User: The target is a hemerythrin domain-containing protein from Chitinophagaceae, possibly a single domain of it, and the binder is an 80-residue minibinder.

Target sequence: MKRDEAIAPLSREHHSTLILAQLLKLHAPVYNGLPASVADKITYAREQFNSTIQHHFQQEENMLELTKGINTEMDTLAGEIKNEHRQLTALFNSLDTAADPEKTMDTLANMLQDHIRKEERVLFPLLQQHCTEDQLQQVHKLLH

Starting design: MSRREFRRRLRQAWQVVESLFQHGGPTEDSVELIRDFLEMFEDFADEYPDDPEIAEEIEEALEELREIREEFKEQIRRRR

In silico complex, binder last:
């Protein structure tokens, strides 16, 4: 399904976040141009969270408030997305103090990948299918 | 997004795909990752509606990713 211009900025940010997820997986190979050591991966992940991902989550939640109440399915999904943002944020924040950092990184990686896929394959299509033109215009103003 | 930034992101995606192929061969996870990249790069095409050069570069990248995905699927199928 073609991404609506209103939502496209969020989808564009998912690319770098998906790359981060691959980096953090247990047994990830060395990727040219990306960190290799556990310590460097943690530093990189925290930088990505602080510079981009935290704001991305807030923008998505602002969008979900603008589109609240369309139907029960979408409101339930919005609650799941917000809950996942809390869980992911907690994982990002715990990387520096984790007793088993590689396991924590892998948990974060898999949850982050699944979260992005849910947004791209379920949430965004439902928004495009059910939002009115006025709602999409409000989302456009929010994200652009 | 600038043409330079798009090309950087495309190279990064290629490096991930190539590394997965070289370090364990194709898996169902690698096939799914290529699908994720396809979905994301398809969204970029509309950012450049009036730039035929970058539209062509995006379409070429999409075609290459589709071919790699099919090759990975074929190699997975042949293992069994």
């Amino acid at each position: 399904m073609k991404r609506d211009e209103a939502i496209a900025p969020l989808s564009r940010e998912h690319h770098s976040t998906l790359i981060l997820a691959q980096l953090l997986k247990l047994h990830a190979p060395v990727y040219n141009g990306l960190p290799a050591s556990v310590a460097d991966k943690i530093t990189y992940a925290r930088e990505q969270f602080n510079s981009t991902i935290q704001h991305h989550f807030q923008q998505e939640e602002n969008m979900l408030e603008l589109t609240k109440g369309i139907n029960t399915e979408m409101d339930t999904l919005a609650g799941e997305i917000k809950n996942e943002h809390r869980q992911l944020t907690a994982l990002f924040n715990s990387l520096d103090t984790a007793a088993d950092p590689e396991k924590t990184m892998d948990t974060l990686a898999n949850m982050l990948q699944d979260h992005i896929r849910k947004e791209e394959r379920v949430l965004f299509p439902l928004l495009q299918q059910h939002c009115t033109e006025d709602q999409l215009q409000q989302v456009h103003k929010l994200l652009h | 997004m600038s043409r330079r930034e798009f090309r950087r992101r495309l190279r990064q995606a290629w490096q991930v795909v190539e590394s997965l192929f070289q370090h364990g061969g194709p898996t169902e996870d690698s096939v799914e990752l290529i699908r994720d990249f396809l979905e994301m790069f398809e969204d970029f095409a509309d950012e450049y509606p009036d730039d035929p050069e970058i539209a062509e570069e995006i379409e070429e990248a999409l075609e290459e990713l589709r071919e790699i995905r099919e090759e990975f699927k074929e190699q997975i199928r042949r293992r069994r």

How does this design sit?

Model: All structures and binding effects here are computed predictions, not measurements. The binder lays two helices against the target. The first runs past target His15 and Ile19 toward a loop containing Pro29 and Tyr31. The second sets Leu33, Phe37 and Met40 against target Leu18, while its acidic side chains pair with target Arg117 and Arg121. Each step mutates the parent, meaning the best binder so far.

User: Is tyrosine in place of Glu39, on the second helix, worth pursuing?

Model: Not for binding, which is predicted to be unchanged. The glutamate's salt bridge to target Arg121 gives way to a ring contact with target Met1. Either the bridge matters little or the new contact compensates. The parent stays.

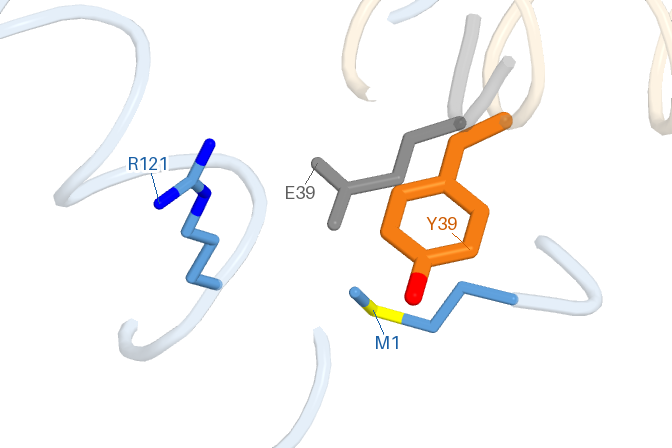
Tyrosine in place of Glu39 near target Met1 and Arg121, with the old side chain gray, the new one orange and target residues blue. Each close-up shows one of several predicted models, with close polar atoms joined by dashes; the discussion ignores those that don't recur across predictions.

User: Does asparagine in place of Arg9, on the first helix, favour binding or disfavour it?

Model: The prediction favours it, and this becomes the parent. Arginine rests against target His15; asparagine keeps that contact and adds a hydrogen bond. Binder Val16 and Leu20 also reach target Ile19 and Pro29, so a shorter, neutral side chain may let the helix settle closer.

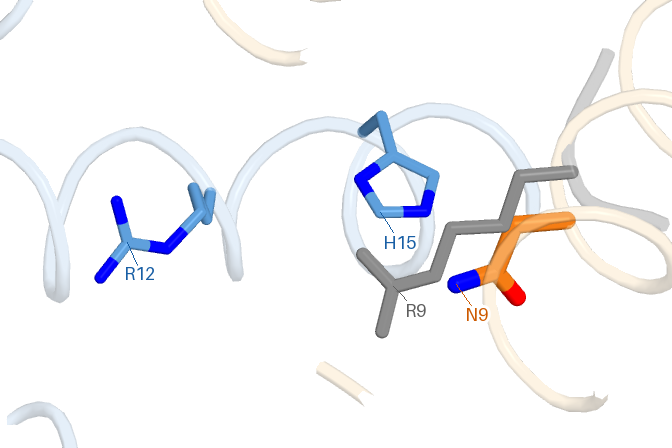
Asparagine in place of Arg9, with target Arg12 and His15.

User: Determine whether asparagine in place of Asp36 retains, exceeds or falls short of the parent's binding.

Model: It is predicted to fall far short, and is dropped. On the second helix, Asp36 touches target Leu18 and forms salt bridges with target Arg117 and Arg121. The variant cannot be placed reliably on the target. Since asparagine has nearly the same shape, the missing charge is the likely cause.

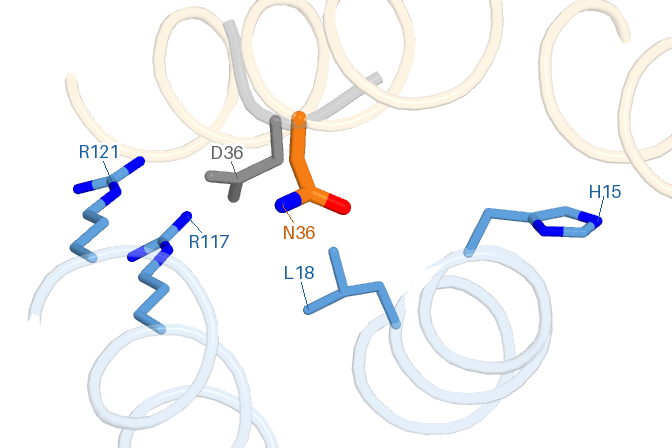
Asparagine in place of Asp36, laid onto the parent's pose, with target Leu18, Arg117 and Arg121.

User: Could you say whether methionine in place of Val16 is a favourable change?

Model: It is predicted to be neutral, so valine stays. Both meet target Ile19, Gln22 and Tyr31 from the first helix. The longer hydrophobic chain seems to fit without finding new partners.

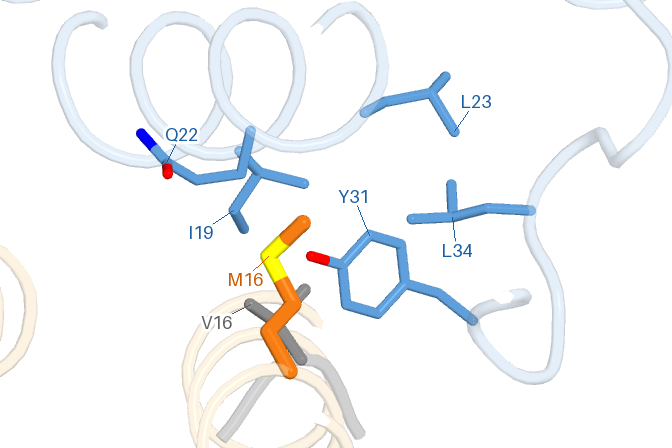
Methionine in place of Val16, with target Ile19, Gln22 and Tyr31.

User: Is glycine in place of Asp36 worth pursuing?

Model: No, predicted binding is far worse, and no dependable arrangement of the complex emerges. Glycine offers neither a charge for the target arginines nor a side chain for target Leu18, and it tends to destabilize helices.

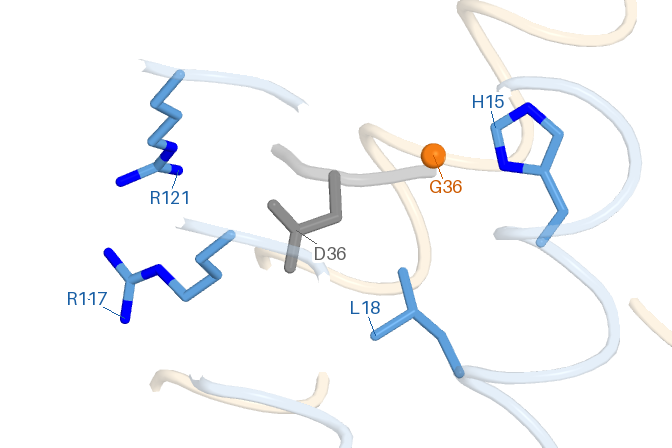
Glycine in place of Asp36, with target Leu18, Arg117 and Arg121.

User: Does tyrosine in place of Asp36 favour binding or disfavour it?

Model: The prediction strongly disfavours it, so aspartate stays. The binder's position is again too uncertain to read contacts from. Bulk apparently cannot replace the salt bridges: small, similar-sized and large neutral residues all fare badly here.

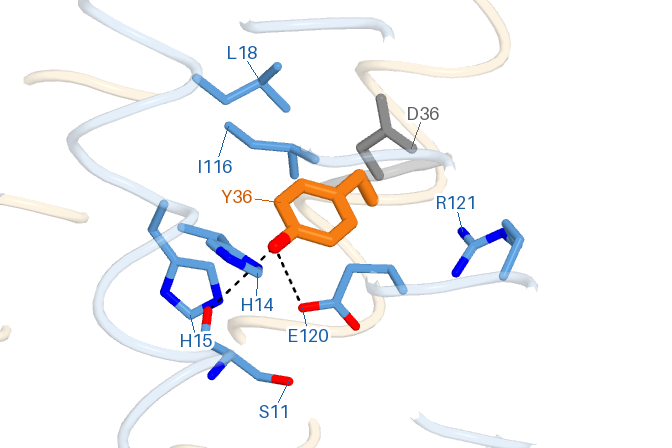
Tyrosine in place of Asp36, with target His14, Leu18, Glu120 and Arg121.

User: How does tyrosine in place of Glu32 compare with the parent?

Model: It falls short in the prediction and is set aside. One helical turn from Asp36, Glu32 lies against target Arg117 and Arg121, forming a salt bridge with the latter. Tyrosine only grazes them, suggesting that this patch rewards an acid more than a ring.

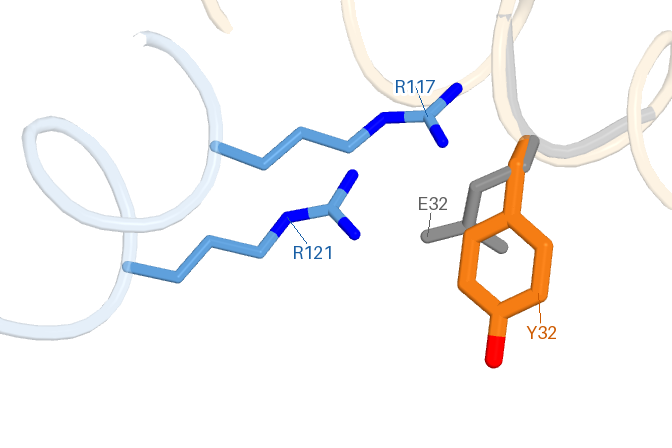
Tyrosine in place of Glu32, with target Arg117 and Arg121.

User: Is arginine in place of Gln15, on the first helix, a favourable change?

Model: It is computed to be neutral, and the parent stands. Glutamine makes only glancing contact with Tyr31 and Asn32 in the target's loop, and arginine does the same. Its extra length and charge seem to go unused.

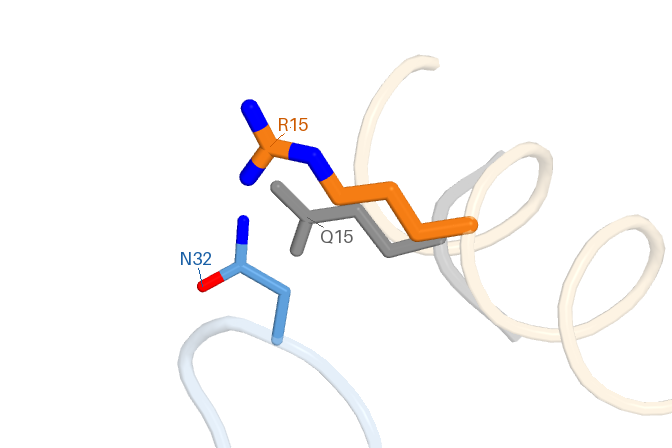
Arginine in place of Gln15, with target Asn32.

User: Is arginine in place of Glu32 worth pursuing?

Model: No, it is predicted to bind worse. It still touches target Arg117, but the salt bridge to Arg121 is replaced by a positive charge near both target arginines, which probably repels them. Binder Asp29 also loses its pairing with target Lys25.

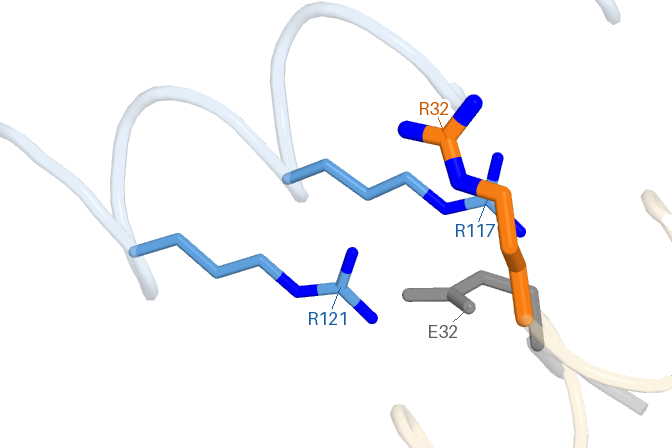
Arginine in place of Glu32, with target Arg117 and Arg121.

User: Does phenylalanine in place of Val16 favour binding or disfavour it?

Model: Neither, by the prediction, so valine remains. The ring keeps target Ile19, Gln22 and Tyr31 and also reaches Leu34. Binder Ser19 gains a hydrogen bond to the backbone of target Asn32, but binder Asn9 loses its bond to target His15. Gains and losses may cancel.

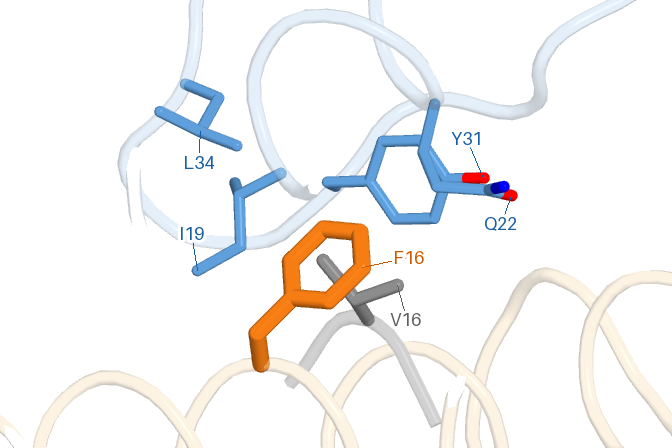
Phenylalanine in place of Val16, with target Ile19, Gln22, Tyr31 and Leu34.

User: Does leucine in place of Gln12 retain, exceed or fall short of the parent's binding?

Model: It is predicted to exceed it, and is carried forward. From the first helix, glutamine only brushes target Ile19, Leu34 and Tyr44, whereas leucine nestles against target Gly33 and Leu34. This largely nonpolar patch probably suits a hydrocarbon side chain better than an amide that prefers water.

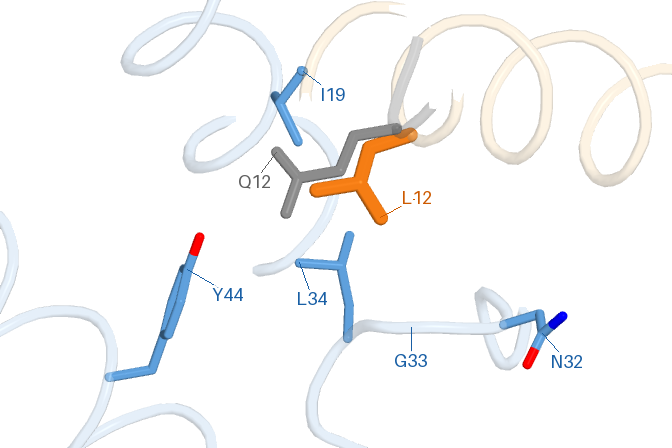
Leucine in place of Gln12, with target Ile19, Gly33, Leu34 and Tyr44.

User: Could you say whether alanine in place of Asn9 is favourable?

Model: It is neutral in the prediction, and asparagine stays. Alanine still touches target His15 but cannot hydrogen-bond to it. That suggests the earlier gain owes more to removing arginine's bulk or charge than to the new bond.

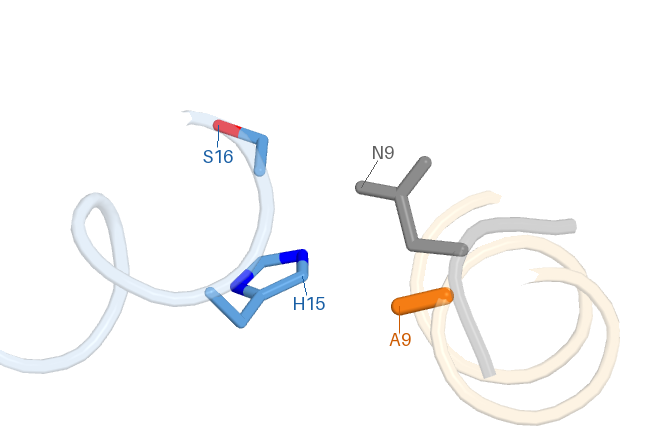
Alanine in place of Asn9, with target His15 and Ser16.

User: Is alanine in place of His23 worth pursuing?

Model: Not for binding, as the prediction is about the same. This residue sits in the loop after the binder's first helix, and both versions touch target Pro29. The histidine ring appears dispensable, though the parent keeps it.

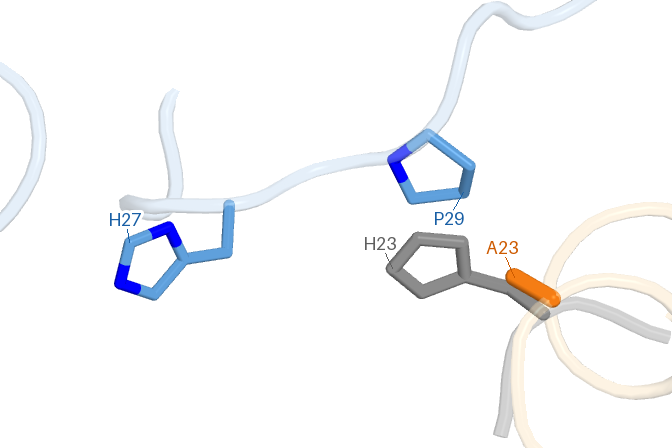
Alanine in place of His23, with target His27 and Pro29.

User: Does glutamate in place of Asn9 favour binding or disfavour it?

Model: The prediction disfavours it, so it is dropped. Like asparagine, glutamate touches and hydrogen-bonds to target His15, so that bond does not explain the difference. Binder Leu12 loses target Gly33 and binder Phe44 loses target His15, hinting that a longer, charged side chain disturbs the fit.

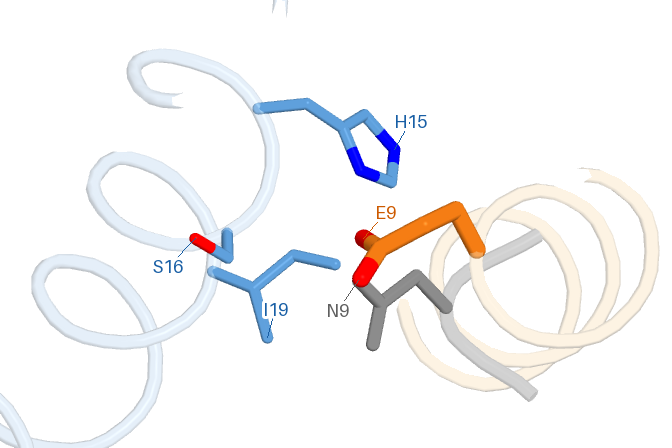
Glutamate in place of Asn9, with target His15, Ser16 and Ile19.

User: Determine how asparagine in place of Gln15 compares with the parent.

Model: It exceeds the parent's predicted binding and takes over as parent. Glutamine simply leans on target Asn32, while asparagine hydrogen-bonds to that residue's backbone. Being one carbon shorter probably puts the amide at the right distance from the loop.

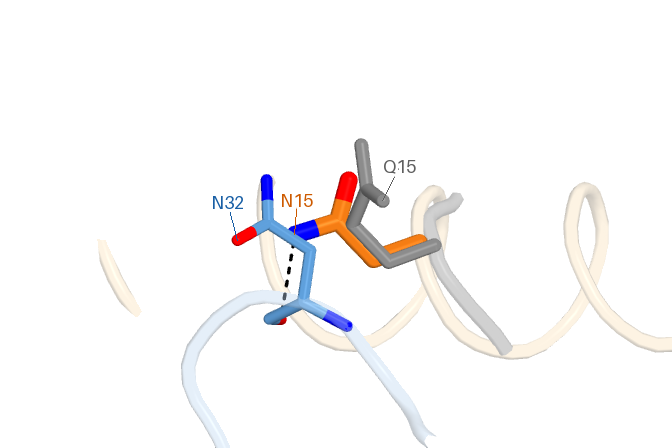
Asparagine in place of Gln15, with target Asn32.

User: Is glutamate in place of Asp36 a favourable change?

Model: It is predicted to be neutral, so aspartate is kept. Glutamate preserves the contact with target Leu18 and the salt bridges to target Arg117 and Arg121. Set beside the neutral replacements, this points to negative charge as the requirement, with some freedom in length.

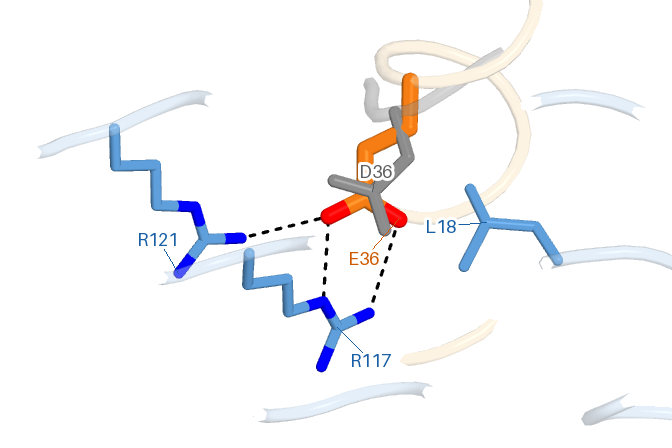
Glutamate in place of Asp36, with target Leu18, Arg117 and Arg121.

User: Is valine in place of Asn15 worth pursuing?

Model: No, modelled binding is worse. Valine touches target Tyr31 and Asn32, but its side chain cannot make asparagine's hydrogen bond to the loop backbone. Glutamine and arginine lack that bond too, which supports it as the source of asparagine's advantage.

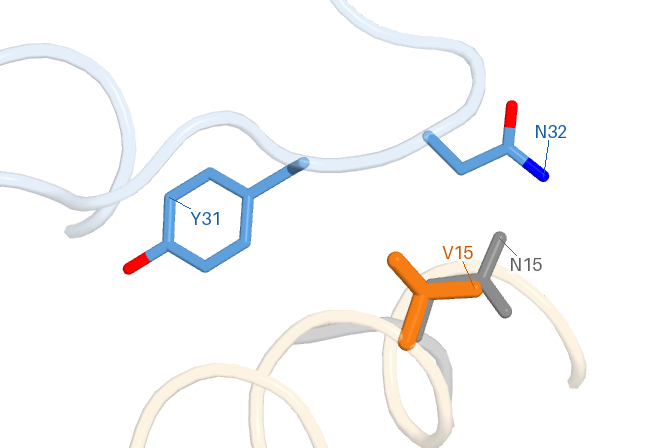
Valine in place of Asn15, with target Tyr31 and Asn32.

User: Does leucine in place of Asp43, late in the second helix, favour binding or disfavour it?

Model: The prediction favours it, making this the new parent. Aspartate has a salt bridge with target Lys2 and a hydrogen bond to the backbone of target Arg3. Leucine gives those up to lie against target Arg3, Ser11 and Arg12, and its own backbone hydrogen-bonds to Arg12. Arginine has a hydrocarbon stem, and covering such surface may be worth more than an exposed charge pair.

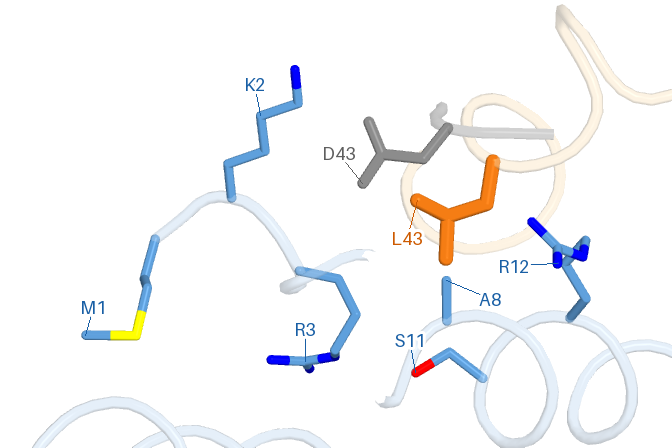
Leucine in place of Asp43, with target Lys2, Arg3, Ser11 and Arg12.

User: Does leucine in place of Asn9 retain, exceed or fall short of the parent's binding?

Model: It falls far short in the prediction, and asparagine stays. Leucine touches target His15 and Ser16 but loses the hydrogen bond to His15. Alanine manages without that bond, so a likelier cause is branched, nonpolar bulk crowding a polar spot. Consistent with a shifted fit, binder Ala13 loses target Ile19, and binder Leu43 loses its backbone bond to target Arg12.

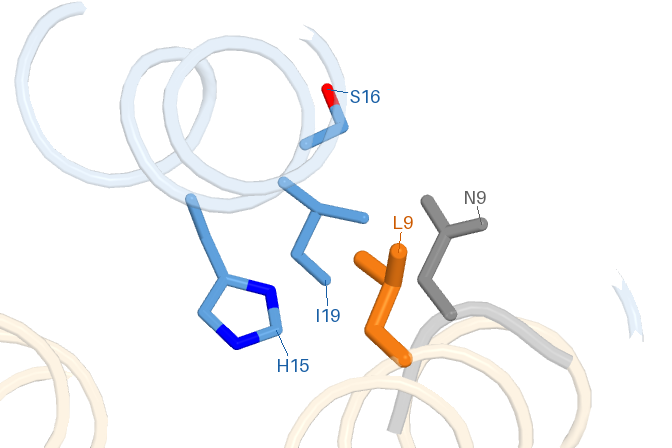
Leucine in place of Asn9, with target His15, Ser16 and Ile19.

User: Which design is best overall?

Model: The one with asparagine in place of Arg9, leucine in place of Gln12, asparagine in place of Gln15 and leucine in place of Asp43. It is predicted to bind far better than the starting design, with a confidently modelled interface.

Final design: MSRREFRRNLRLAWNVVESLFQHGGPTEDSVELIRDFLEMFELFADEYPDDPEIAEEIEEALEELREIREEFKEQIRRRR

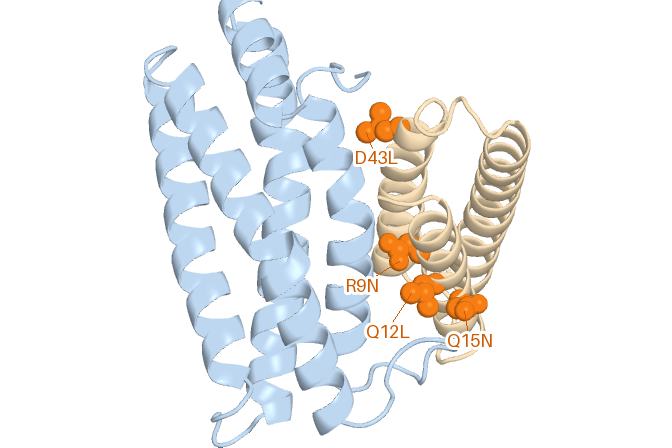
The whole final complex, with the target pale blue, the binder pale orange and the side chains that differ from the start as orange spheres.

User: What does this target want from a binder?

Model: The predictions favour acids facing target Arg117 and Arg121: above all aspartate or glutamate at binder position 36, supported by glutamate at 32. They favour leucine at 12, against target Gly33 and Leu34, and at 43, against target Arg3, Ser11 and Arg12. Position 15 does best with asparagine bonding to the target loop's backbone, while position 9 suits a small, uncharged residue, asparagine or alanine, beside target His15.

Binder Leu33, Phe37, Met40, Phe41 and Phe44 supply hydrophobic contact along the target helix from Arg12 to Gln22, though no step tests them. Position 16 accepts hydrophobic residues of several sizes, and 23 and 39 tolerate the mutations tried.

The predictions argue against removing the charge at 36, placing tyrosine or arginine at 32, using valine at 15, or filling position 9 with arginine, glutamate or especially leucine.